The chemical problem at this site is that it mixes loops offering small nonpolar side chains and backbone groups with nearby acidic and basic residues. A binder has to cover the nonpolar parts while accommodating the polar ones. The target is a rhodanese domain-containing protein from Sphingobacteriaceae, and the binder is a 66-residue minibinder with two helices. All structures here are predicted, and every effect on binding is a computed judgment of the modelled interface, not a measurement.

Target sequence: MKKIIFKTFLAALVVISASLNSVAQTSPVAIPVPGLNNPWSNSQLLEPADLAANIKAGGTKTPLILNIGAVEDIKGAQHIGAVSNAETLEKLKKTVAALPKNTEIVIYCGCCPFAKCPNIRPAFNELIKAGFTNVKLLNLPTNLKTNWISKGYPLAKE

Starting binder: SIRERKRELRREMRDIREQIIFVEEEIRELRREGGPESEEEIADLEDQLEFLEERLERLRRKYDRA

In the starting model, the binder's first helix lays D15, I16 and Q19 against target A70, and F22 against target C111, C112 and P118. Its second helix runs past target residues T142, N143, K145, V71 and E72. Each design is compared with the best one so far, the reference, which is initially this starting binder.

Changing E to K at position 18 is expected to reduce affinity. This first-helix residue only grazes target N85, whether it is glutamate or lysine. Elsewhere, binder Q19 loses its hydrogen bond to target N119, while binder Q48 gains one to target N143 and binder R55 gains a salt bridge to target E72. These contacts do not clearly explain the decline, and E18 stays.

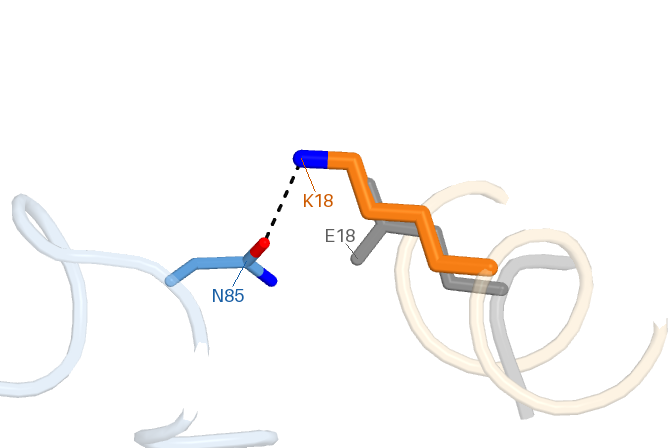
E to K at position 18 beside target N85, with the old side chain in gray, the new one in orange and target residues in blue. Each close-up shows one of several predicted models, with close polar atoms joined by dashes; the text goes by what most predictions agree on, which may be fewer bonds.

With K to R at position 62, predicted affinity is essentially unchanged. Near the end of the second helix, either side chain forms a salt bridge with target E158, so the two positive groups appear interchangeable. Binder Q48 also picks up a hydrogen bond to target N143, without evident benefit. The reference keeps K62.

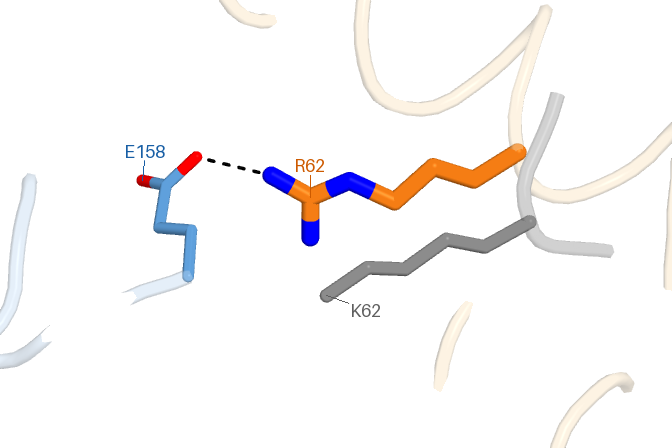
K to R at position 62, with target E158.

R to K at position 11 is expected to leave affinity about where it is. Both residues sit on the first helix at the fringe of the interface, just brushing target E87, so there is little to lose. A new contact between binder F51 and target E72 is not enough to displace the reference.

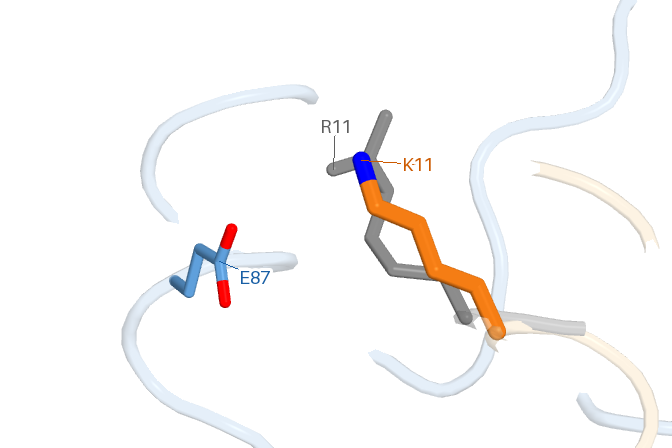
R to K at position 11, with target E87.

Reversing the charge, R to E at position 11, also has no appreciable predicted effect. The glutamate has no lasting contact with the target, which suggests that the arginine's proximity to E87 contributes little. The hydrogen bond from binder Q19 to target N119 disappears too, with no apparent penalty. R11 remains.

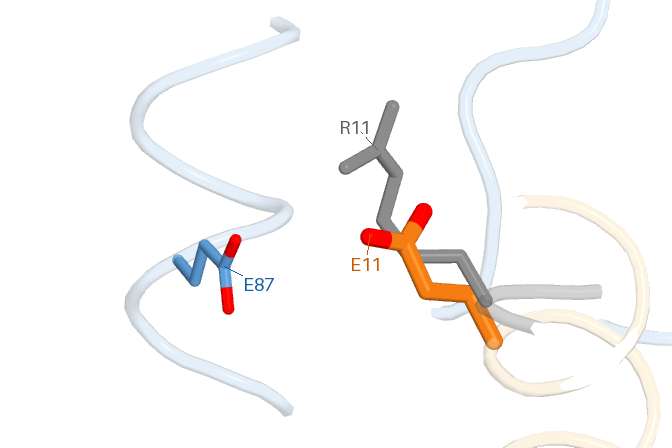
R to E at position 11, with target E87.

R to Y at position 55 is expected to reduce affinity sharply. From the second helix, the arginine packs against target V71 and E72, hydrogen bonds to the backbone of A70 and forms a salt bridge with E158. Tyrosine preserves the packing but loses both polar interactions, and the bond from binder Q19 to target N119 goes as well. The likely lesson is that bulk cannot replace a charged hydrogen bond donor here. The mutation is dropped.

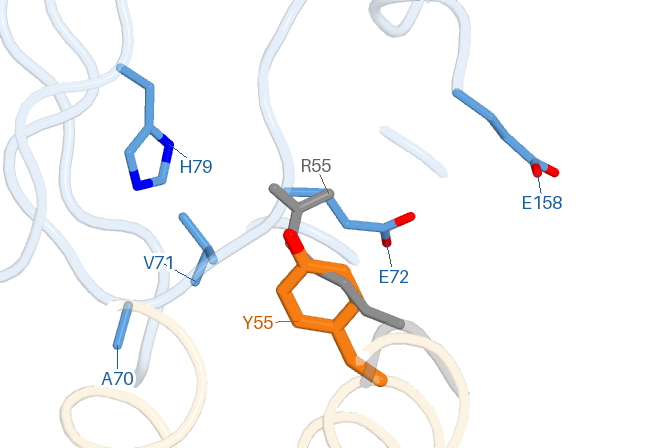
R to Y at position 55, with target A70, V71, E72, H79 and E158.

A drop in affinity is predicted for F to A at position 22. The phenyl ring covers target C111, C112 and P118, a largely nonpolar patch that alanine is too short to reach. Binder Q48 also stops packing against target N143, and binder Q19 loses its bond to target N119. Uncovering the patch is the most plausible cause, and F22 is retained.

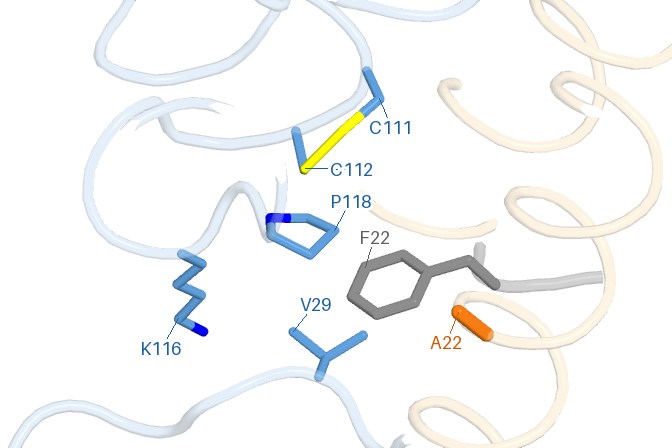
F to A at position 22, with target C111, C112, K116 and P118.

For R to M at position 55, the expectation is a large reduction in affinity. The complex has no reliably predicted arrangement, so no new contacts can be described. Methionine is long and flexible like arginine, but cannot supply its charge or its hydrogen bond to the backbone of target A70. Together with the tyrosine result, this points to the guanidinium group as the feature that matters. R55 stays.

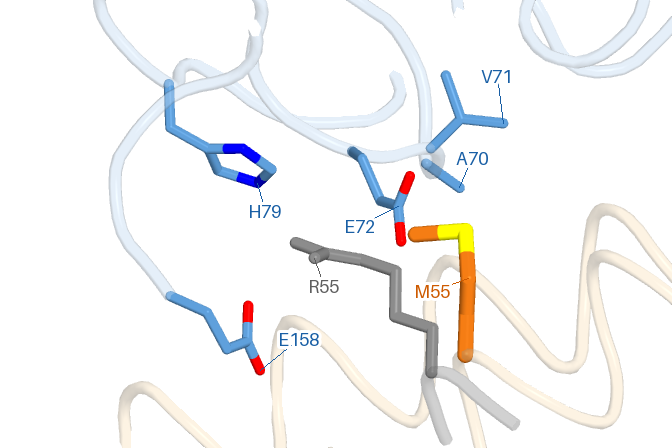
R to M at position 55, with target A70, V71, E72, H79 and E158.

Q to R at position 19 makes little difference to predicted affinity. The glutamine packs against target A70 and C111 and hydrogen bonds to N119, whereas the arginine keeps only the C111 contact. The binder also shifts on the target, separating binder R14 from target E87, F22 from target P118, and Q48 from target N143. The contacts do not explain why these losses cost so little. The reference is unchanged.

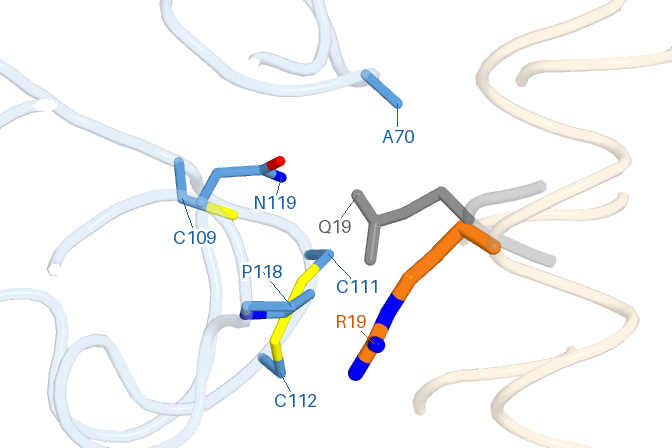
Q to R at position 19, with target A70, C111, P118 and N119.

F to H at position 51 is expected to enhance affinity substantially. The phenylalanine, on the second helix, rests against target K145 and I149. Histidine gives up I149 but keeps K145, and now packs against target E72 and hydrogen bonds to it. Between an acid and a lysine, a ring that can hydrogen bond is probably a better match than a purely nonpolar one.

There are changes along the helix too. Binder Q48 gains hydrogen bonds to target N143 and the backbone of C111, while binder Q19 loses its bond to target N119. The benefit may therefore include better seating of the second helix. This design becomes the reference.

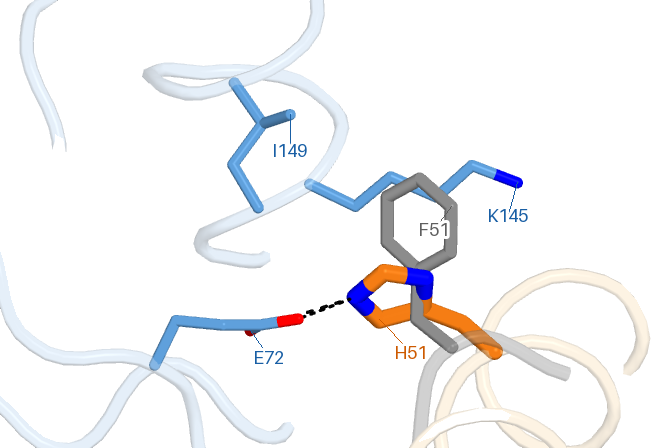
F to H at position 51, with target E72, K145 and I149.

On that background, Q to A at position 19 is expected to enhance affinity. The glutamine, already without its bond to target N119, packs against A70 and C111, while alanine only skims A70. Binder E18 gains a hydrogen bond to target N85, and binder H51 stops packing against target E72 but keeps its hydrogen bond.

One reading is that a long polar side chain, whether glutamine or arginine, earns little here, while alanine favors the helix and lets it settle against the target. That is an inference, since the contacts alone do not establish the cause. The new reference carries both A19 and H51.

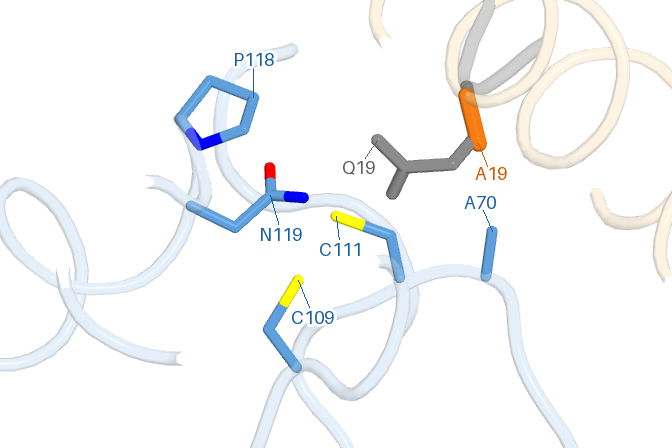
Q to A at position 19, with target A70, C111, P118 and N119.

Predicted affinity holds steady with R to V at position 58. In the current reference this second-helix arginine has only a glancing contact with target E72, and valine has no consistent contact at all. Binder K62 gains a salt bridge to target E158 while binder R55 loses its bond to the backbone of target A70, changes that may offset each other. R58 is kept.

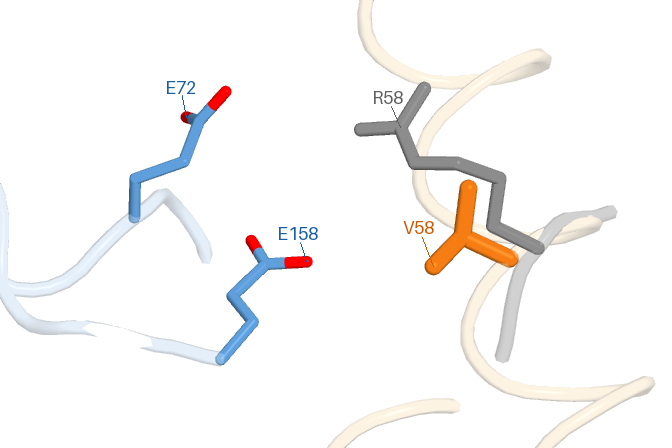
R to V at position 58, with target E72 and E158.

R to M at position 11 is expected to be neutral. Methionine lightly touches target E87 and T88, where arginine lightly touches E87 alone. Such marginal contact probably buries too little surface to matter, and the mutation is not adopted.

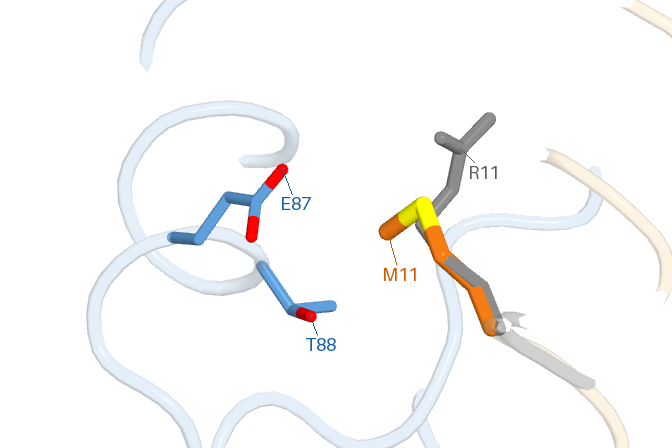
R to M at position 11, with target E87 and T88.

R to K at position 11, now in the reference containing A19 and H51, again leaves predicted affinity much the same. This time the lysine forms a salt bridge with target E87, which the arginine only approaches. An ion pair at the edge of an interface competes with water, which may be why it adds so little. The reference stands.

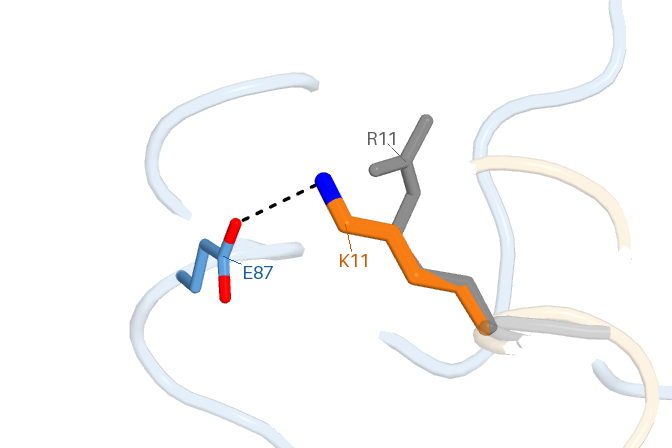
R to K at position 11 in the binder carrying A19 and H51, with target E87.

No meaningful change in affinity is expected from K to T at position 62. The lysine makes only faint contact with target E158 in this reference, and threonine makes none that persists. A positive charge seems dispensable here, but removing it brings no advantage, so K62 stays.

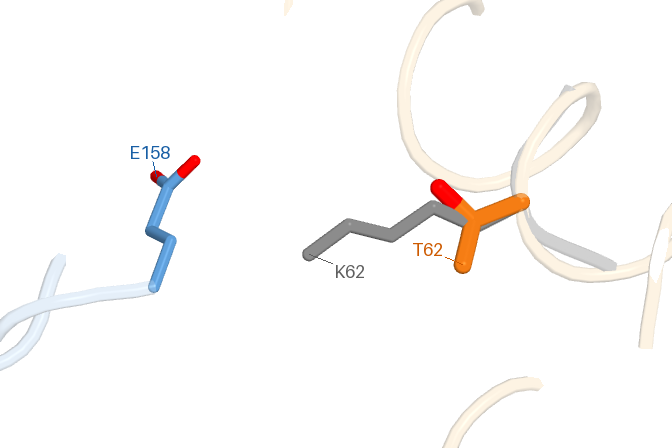
K to T at position 62, with target E158.

With R to I at position 11, modelled affinity is about the same. Isoleucine, like arginine, merely brushes target E87. The tolerance of positive, negative and nonpolar residues fits a position that lies mostly outside the interface. R11 is retained.

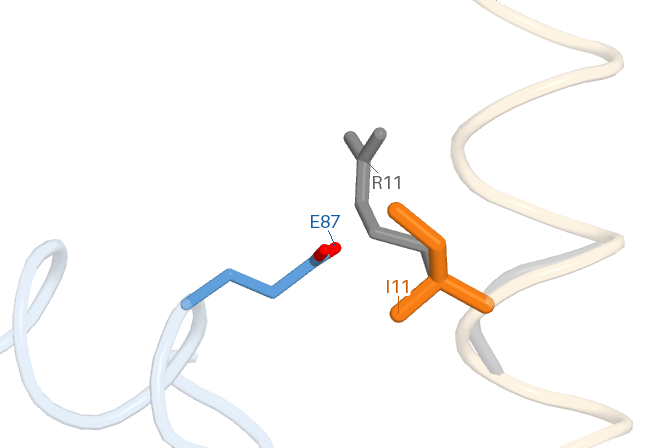
R to I at position 11, with target E87.

P to A at position 36 is predicted to have little effect on affinity. This residue sits at the start of the second helix, and neither version makes sustained contact with the target. Proline is generally well tolerated at the beginning of a helix, so there may be no strain to relieve. The mutation is not carried forward.

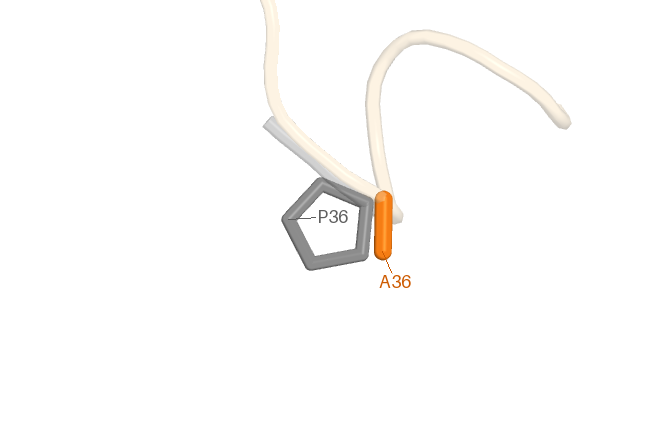
P to A at position 36, with no target residue close enough to be drawn.

The best design overall combines F to H at position 51 with Q to A at position 19. Its interface is confidently predicted, and its expected affinity is much higher than that of the starting binder.

Final binder: SIRERKRELRREMRDIREAIIFVEEEIRELRREGGPESEEEIADLEDQLEHLEERLERLRRKYDRA

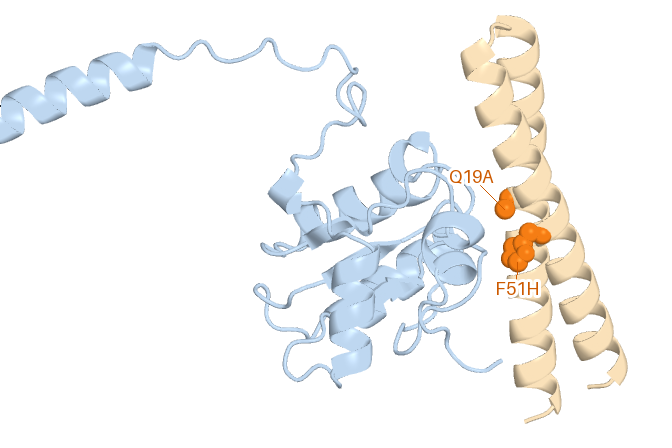
The final complex, with the target in pale blue, the binder in pale orange and the side chains that differ from the start as orange spheres.

The predictions favor a binder that meets the target's A70 to E72 loop with hydrogen bond donors: arginine at position 55, bonding to the A70 backbone and lying against E72, and histidine at 51, bonding to E72 and resting on K145. They also favor a large nonpolar side chain such as phenylalanine at 22, covering target C112 and P118, and a small one at 19. Glutamate is preferred over lysine at 18, where it bonds to target N85 in the final model.

Other contacts support that model, though no mutation tests them directly. Binder Q48 bonds to target N143 and the backbone of G110 and C111, and binder D15 to the backbone of target A82. Salt bridges join binder E26 and E41 to target K116, binder D47 to target K145, and binder R14 to target E87.

Positions 11, 36, 58 and 62 tolerate the substitutions tried but show no predicted gain from them. What the predictions disfavor is putting tyrosine or methionine at 55, shrinking F22 to alanine, or reversing the charge at 18.